A binder for this site on a gammaproteobacterial GDP-mannose pyrophosphatase has to cover exposed hydrophobic side chains on a set of strands while accommodating the charged residues and backbone groups around them. Burying the first is favorable, but stripping water from the second is costly unless a new partner takes its place.

The target sequence: MALADIRVELHDGARLRRGAADLSAGDAVKELPPSKLGPWPELESEHVADCRIFSVERSLARSPFDDRPYTFHRIVSVDWVQILPITADGEAVLVRQYRHGARRVTLEMPGGLMDTGEDPAAAALRECLEETGYRGRTAHPLGVVSPNPALFTNRLFTFYATGVERVQDVQNVGTEVTEVVLVPVADLEELLLAGEIDHALVASAMWRYLKRHGPR

The starting design, a 67-residue minibinder with two helices: SLEDEFDELFNEIYKKSSEGMKEVLKALKNGELTEEEAQRQIQEIKDEMMDQLFELEAQMEAALAAQ

In silico complex, binder last:
């Protein structure tokens, strides 16, 4: 099995090159050198906004590099889920929705916020059923990523489910309105490369799925 | 079927994780944990769940490939 080259640039200019030959004795992806960076001391932290499904914190942190204070903001949210539902006929069950941040309609996976006490897999299957009307039996893992670690405190848990079946009409709640779009899995790579699926977290999950399970 | 057997194993992991998170939230409500302690324990449960799911996924793929 060939592994990609992974490089960590060190302050003294040294690089770690991890080619397939360099990594044959073990899994060097798991053996990256420890970072020399650490957390900055926080001098102050305060709540600055409540925005219904997230809040904003402001922190003043002292740089360990130049000893000066800098202001940072964090978006505080519960964890999120998303799921790639796939029918027995090999079609991905996707959703269109208007996104107020981008002010356009996007093509995405079903997903949403985790309810209190809900495990991520149950949340993913619930969101799939609510937003698409499709029921999956088992959520299989694709990964856990940060939505944007520069700003967000939460994680996104991503799954896929096969053999999903439509069992009800879409059950949108509140301000949520979704339009279901069935896309053959065989067409997903073309849509990704063309930029038709341009939500970064959705694209990341779809590329993971295609790399592991997609047509070759 | 082999897939049905693995589905049951996946669902057992989901159930155990859900039960664990509910117990942590109950302890928080009862004042037995601080909010910080509860958040840390829930994060640990989610991390363990995902590790178990990835391991089970690898076992399933190996078993299906051997059929």
């Amino acid at each position: 099995m060939a592994l990609a080259d992974i490089r960590v640039e060190l302050h003294d200019g040294a690089r770690l090159r991890r080619g397939a030959a360099d990594l044959s004795a073990g899994d060097a992806v798991k053996e990256l050198p420890p970072s020399k960076l650490g957390p900055w001391p926080e001098l102050e932290s305060e709540h600055v906004a409540d925005c219904r499904i997230f809040s904003v914190e402001r922190s003043l942190a002292r740089s360990p590099f130049d000893d000066r204070p800098y202001t940072f903001h964090r978006i505080v949210s519960v964890d999120w889920v998303q799921i790639l539902p796939i029918t027995a006929d090999g079609e991905a069950v996707l959703v269109r929705q208007y996104r107020h941040g981008a002010r356009r309609v996007t093509l995405e996976m079903p997903g949403g916020l985790m309810d209190t006490g809900e495990d991520p897999a149950a949340a993913a299957l619930r969101e799939c059923l609510e937003e698409t009307g499709y029921r999956g039996r088992t959520a299989h893992p694709l990964g856990v990523v940060s939505p944007n670690p520069a700003l967000f405190t939460n994680r996104l848990f991503t799954f896929y489910a096969t053999g999903v079946e439509r069992v009800q009409d879409v059950q949108n709640v509140g301000t949520e309105v979704t339009e279901v779009v069935l896309v053959p899995v065989a067409d997903l790579e073309e849509l990704l490369l063309a930029g038709e699926i341009d939500h970064a977290l959705v694209a990341s999950a779809m590329w993971r799925y295609l790399k592991r399970h997609g047509p070759r | 079927s082999l897939e049905d057997e693995f589905d049951e194993l996946f669902n057992e992991i989901y159930k155990k994780s859900s039960e664990g998170m509910k117990e942590v939230l109950k302890a928080l409500k009862n004042g037995e944990l601080t909010e910080e302690e509860a958040q840390r324990q829930i994060q640990e449960i989610k991390d363990e769940m995902m590790d178990q799911l990835f391991e089970l996924e690898a076992q399933m793929e190996a078993a299906l490939a051997a059929q």

All structures and binding effects here are computed, with no experimental measurement behind them. Each variant is made from, and compared with, the parent sequence, meaning the best design up to that point.

Problem: Binder S17, in the first helix, only grazes target D119. Is S17T harmful or helpful to the complex?

Solution: Helpful, by prediction, and the swap is kept. T17 rests against D119, while binder M21 gains contact with target G117 and binder M50 with target P141. Threonine's extra methyl probably fills a small gap without giving up the hydroxyl.

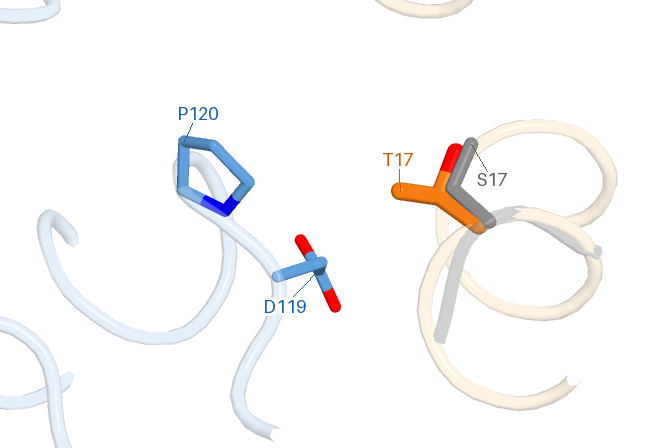
S17T beside target D119 and P120, with the old side chain gray, the new one orange and target residues blue. Throughout, dashed lines are the polar contacts of just the one model drawn; only those that persist from model to model count as bonds in the text.

Problem: Binder K16, in the first helix, has no lasting target contact. Can you tell me whether K16A improves or worsens binding?

Solution: Neither; it looks neutral in the model, and the parent sequence stays. The binder shifts, but A16 also makes no regular contact, so the lysine seems to contribute little.

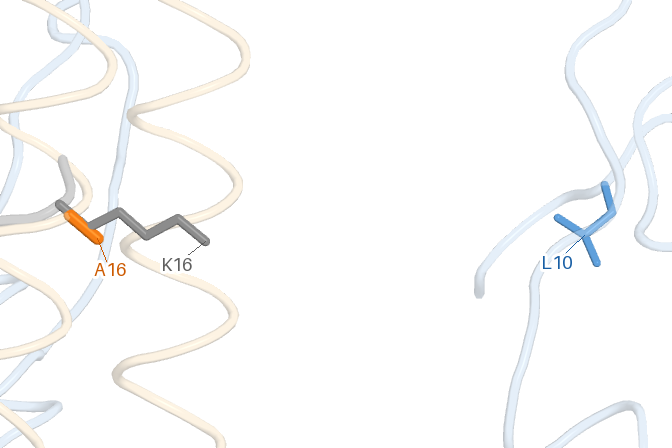
K16A, shown with target L10.

Problem: Binder D7 hydrogen-bonds to target T138, while E48 and E55 in the second helix have no regular partners. Can a variant with D7L, E48N and E55D out-bind the parent sequence?

Solution: No, it is predicted to fall far short. L7 touches T138 but cannot hydrogen-bond to it, and N48 and D55 remain unengaged. The lost bond may matter, as may the poorer helix-forming tendency of asparagine and aspartate; the effects cannot be separated.

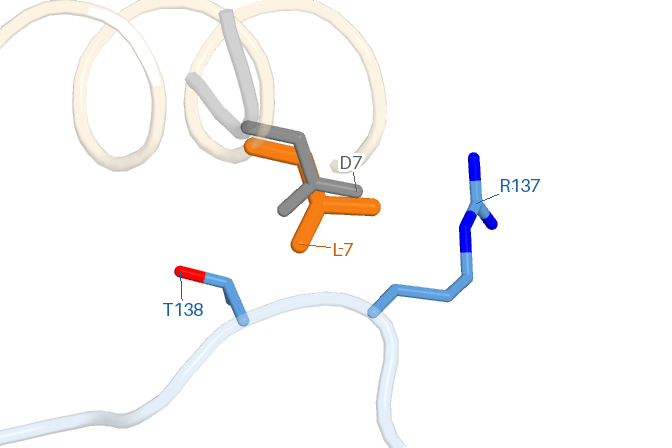
D7L with target R137 and T138.

Problem: Binder M21, in the first helix, lies against target loop residues G117 and E118. What would you expect from M21Q?

Solution: Expect much weaker binding, so the swap is not kept here. Q21 hydrogen-bonds to the G117 backbone, but the binder moves, and its D7, T17 and M50 lose their contacts with target T138, D119 and P141, respectively. In this setting, the new bond apparently fails to repay the disruption.

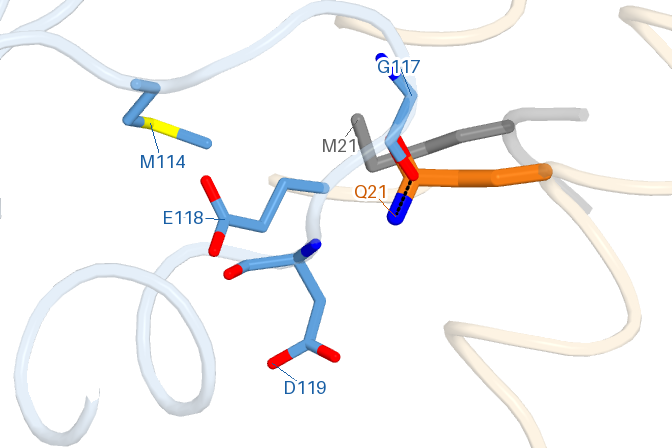
M21Q with target M114, G117, E118 and D119.

Problem: Binder K46, in the second helix, forms a salt bridge with target D79 and lies along M114, P120 and F157. Is K46I harmful or helpful?

Solution: Very harmful, the prediction says. I46 still touches P120 and F157 but loses D79 and M114. Lysine probably suits this spot because its carbon chain covers hydrophobic surface while its charged tip reaches the acid.

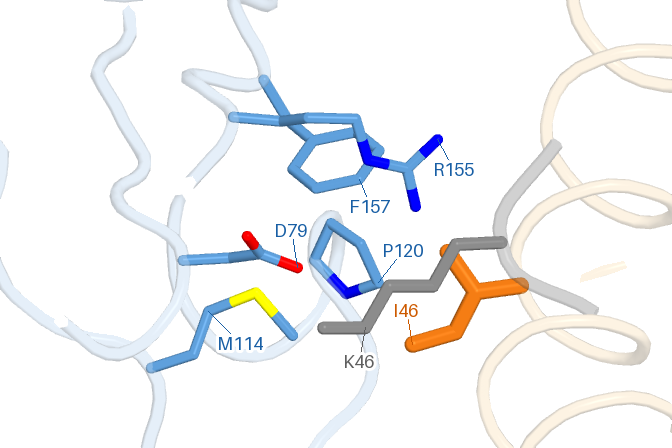
K46I with target D79, M114, P120, R155 and F157.

Problem: Binder Q59, late in the second helix, makes no consistent target contact. Does Q59Y improve or worsen binding?

Solution: It greatly worsens predicted binding. The variant has no reliable modelled placement on the target, so contacts cannot explain the result. A position outside the interface is not necessarily free to change.

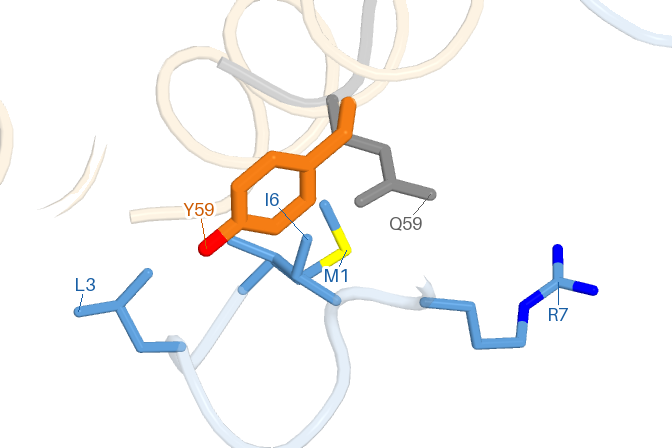
Q59Y overlaid on the earlier pose, with target M1, L3, I6 and R7.

Problem: Binder F6, in the first helix, has no regular target partner. Can the F6R variant out-bind the parent sequence?

Solution: No, it falls well short in the model. R6 reaches target H140, but the binder shifts, and its E57 loses a hydrogen bond to that histidine while its M60 loses contact with it. Arginine may disturb the arrangement around H140, or the phenylalanine may help hold the binder's helices together.

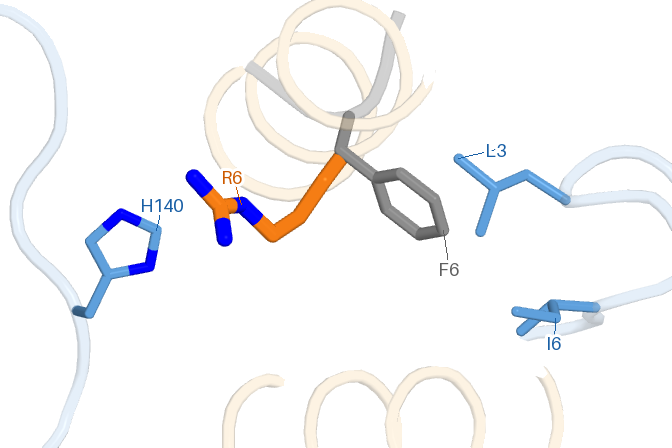
F6R with target L3, I6 and H140.

Problem: Binder D7 hydrogen-bonds to target T138, and binder L9 has no lasting target contact. Binder Y14 rests on target A121 and hydrogen-bonds to the A139 backbone. What would you expect from D7Q, L9I and Y14H together?

Solution: Expect far weaker binding. Q7 keeps the T138 bond and touches R137, while I9 stays unengaged. H14 bonds to D119 and touches A122, leaving both of the tyrosine's partners. Histidine's shorter reach is a plausible cause, though no single swap can be blamed.

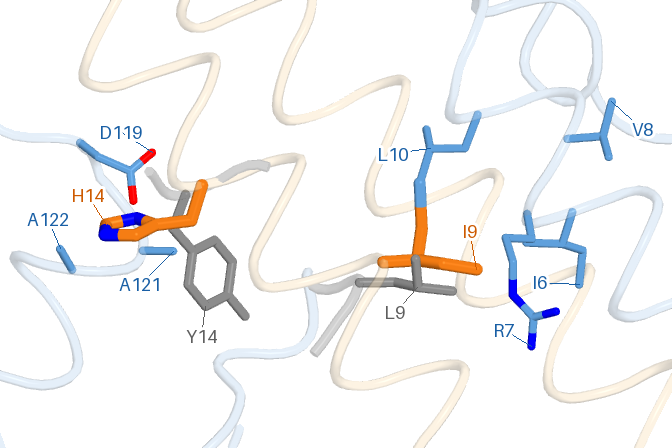
Y14H and L9I with target residues including L10, D119, A121 and A122.

Problem: Binder N11, in the first helix, just brushes target R137. Is N11Q harmful or helpful?

Solution: It is predicted to help, and it joins S17T in the parent sequence. The binder adjusts its position, and Q11 hydrogen-bonds to the R137 backbone. An extra methylene probably brings the amide within reach.

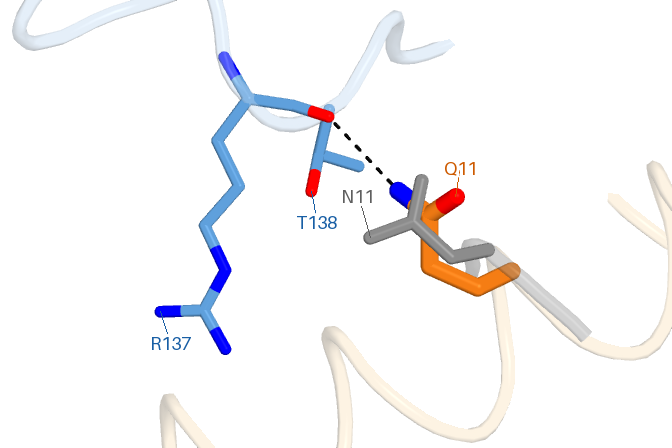
N11Q with target R137 and T138.

Problem: Binder L33, in the loop between the helices, has no stable contact with the target. Does L33Q improve or worsen binding?

Solution: Neither; predicted binding is about the same, and the swap is not kept. The pose moves, but Q33 finds no partner either, which likely explains why a polar residue is tolerated.

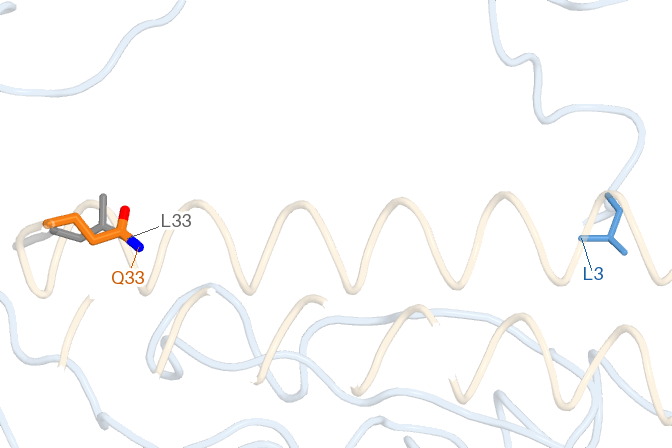
L33Q, shown with target L3.

Problem: Binder L53, in the second helix, sits against target P141. Can the L53M variant out-bind the parent sequence?

Solution: No, they tie in the prediction, and leucine stays. M53 touches H140 and F159 as well as P141. The wider contact brings no evident gain, perhaps because a more flexible side chain costs more to hold still.

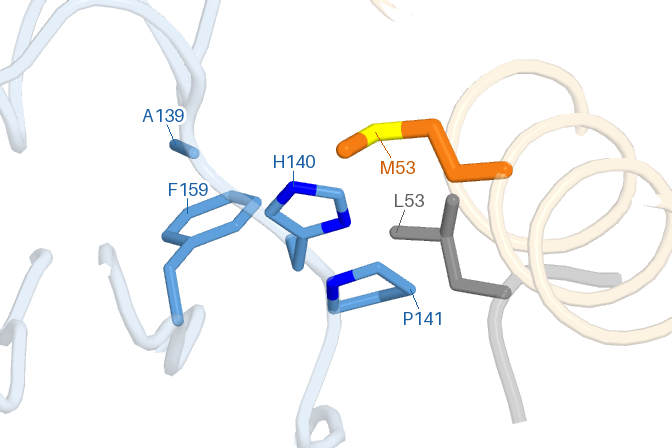
L53M with target A139, H140, P141 and F159.

Problem: Binder E5 has no regular target contact, while binder M21 now lies against target G117 and binder L53 against target P141. What would you expect from E5R, M21Q and L53A together?

Solution: Expect stronger binding, and all three swaps are carried forward. R5 stays off the target, A53 still touches P141, and Q21 lies against G117 while hydrogen-bonding to the E118 backbone. Binder L25 gains contact with target T116, and binder M49 trades target D119 and A121 for F159.

M21Q alone fared badly in the earlier parent sequence, so context seems to matter. The smaller A53 may let the binder settle where glutamine fits, but no swap can take the credit alone.

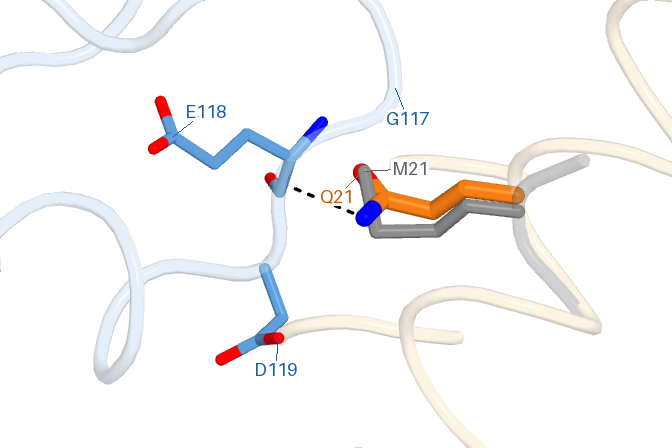
M21Q with target G117, E118 and D119.

Problem: Binder K46 still pairs with target D79 and lies along M114, P120 and F157. Is K46A harmful or helpful?

Solution: Harmful, according to the model. A46 retains only F157, and binder Q21 loses its bond to the target's E118 backbone. Alanine and isoleucine both give up D79 and M114, suggesting that lysine's reach and charge are valuable.

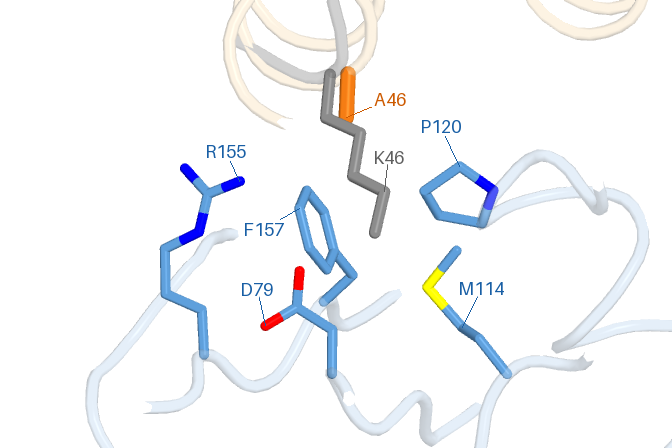
K46A with target D79, M114, P120, R155 and F157.

Problem: Binder Q21 touches target G117 and hydrogen-bonds to the E118 backbone. Can you tell me whether Q21R improves or worsens binding?

Solution: It worsens predicted binding sharply. R21 bonds to the G117 backbone and forms a salt bridge with D119, yet the binder shifts and its M49 loses target F159. An exposed salt bridge may be poor compensation for unsettling the hydrophobic contacts.

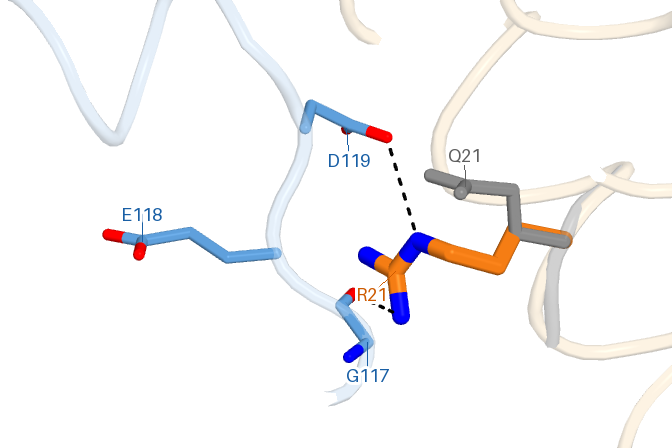
Q21R, with the old binder overlaid on the new pose, beside target G117, E118 and D119.

Problem: With binder Q21 still against target G117 and bonded to the E118 backbone, can the Q21T variant out-bind the parent sequence?

Solution: No, the prediction is a tie, and glutamine stays. T21 keeps the G117 contact without the E118 bond. That bond therefore seems dispensable, and the overall fit against this loop may count for more.

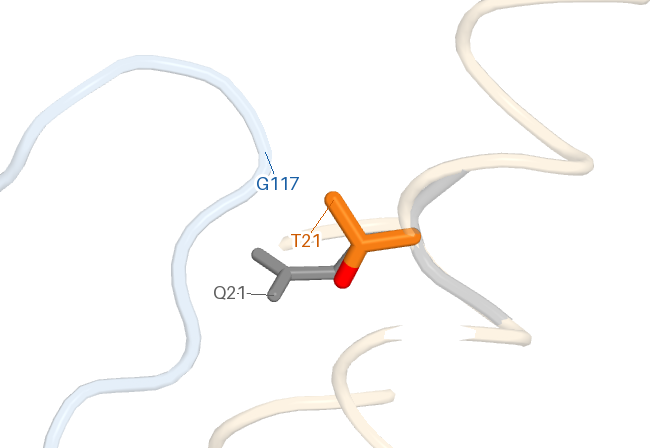
Q21T, with the old binder overlaid on the new pose, beside target G117.

Problem: Binder Y14 rests on target A121 and hydrogen-bonds to the A139 backbone. What would you expect from Y14L?

Solution: Expect much weaker binding. The model cannot place this variant with confidence, so its contacts are unknown. Leucine lacks tyrosine's ring and hydroxyl, and the earlier histidine also missed A139, suggesting that a long aromatic side chain with a bonding tip suits this spot.

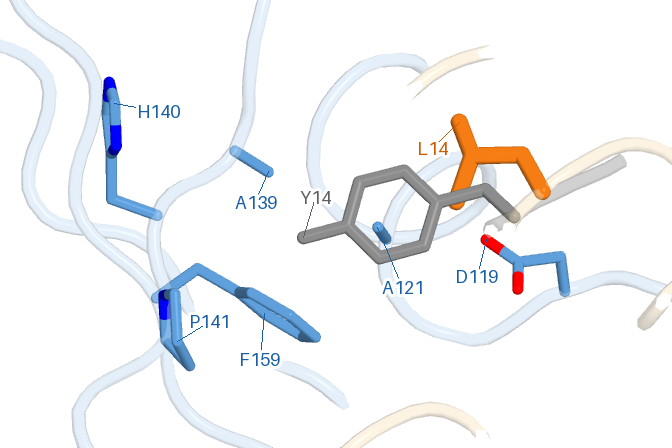
Y14L with target D119, A121, A139, H140, P141 and F159.

Problem: Binder M49, in the second helix, lies against target P120 and F159. Is M49V harmful or helpful?

Solution: Harmful, by prediction, so methionine stays. The binder shifts and its F54 picks up target A20, but V49 has no lasting target contact. Valine is probably too short for this hydrophobic patch, and its branching is also less suited to a helix.

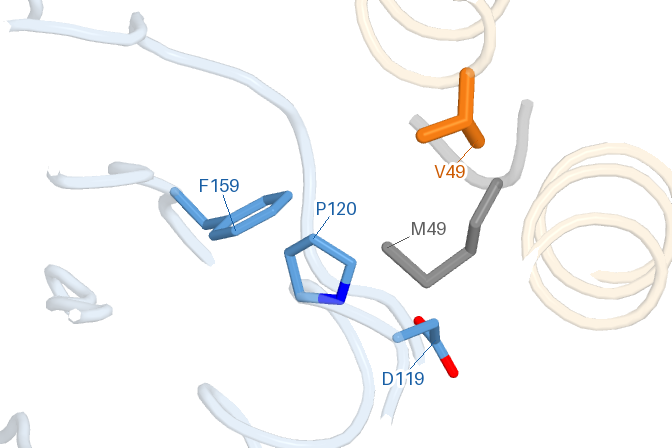
M49V with target D119, P120 and F159.

The best design overall carries E5R, N11Q, S17T, M21Q and L53A. It is predicted to bind far better than the starting design, and its interface is modelled with confidence.

Its sequence: SLEDRFDELFQEIYKKTSEGQKEVLKALKNGELTEEEAQRQIQEIKDEMMDQAFELEAQMEAALAAQ

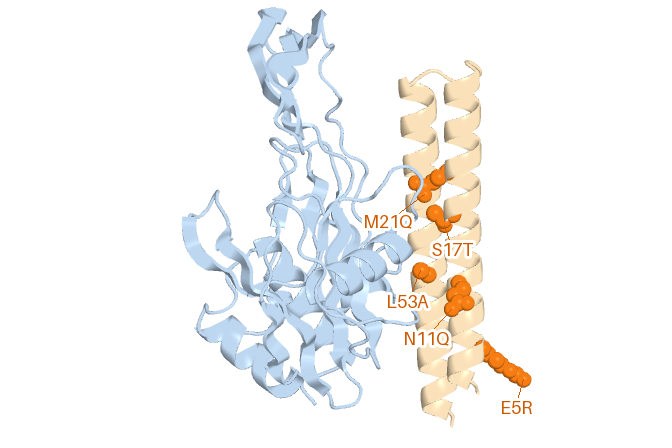
The whole final complex, with the target pale blue, the binder pale orange and side chains that differ from the start as orange spheres.

The predictions favor a hydrophobic center in which binder F10, M49, M50 and F54 cover target P120 and the strand surface around P141, V144, F157 and F159. Position 49 appears to need a long side chain, whereas alanine serves at 53 alongside its companion swaps. Lysine at binder position 46 is favored for reaching target D79 across hydrophobic surface, and tyrosine at 14 for spanning target A121 and the A139 backbone.

At the edges, the predictions favor modest, well-fitted polar residues: threonine at 17, glutamine at 11, and glutamine or threonine at 21 in the final setting. Binder D4 and D7 pair with target R137, D47 with R155 and E61 with R212, while binder E57 hydrogen-bonds to target H140 and Y160, though none of these acids was swapped alone. The changes to avoid, on these predictions, are shorter side chains at 14, 46 or 49, arginine at 6 or 21, and tyrosine at 59.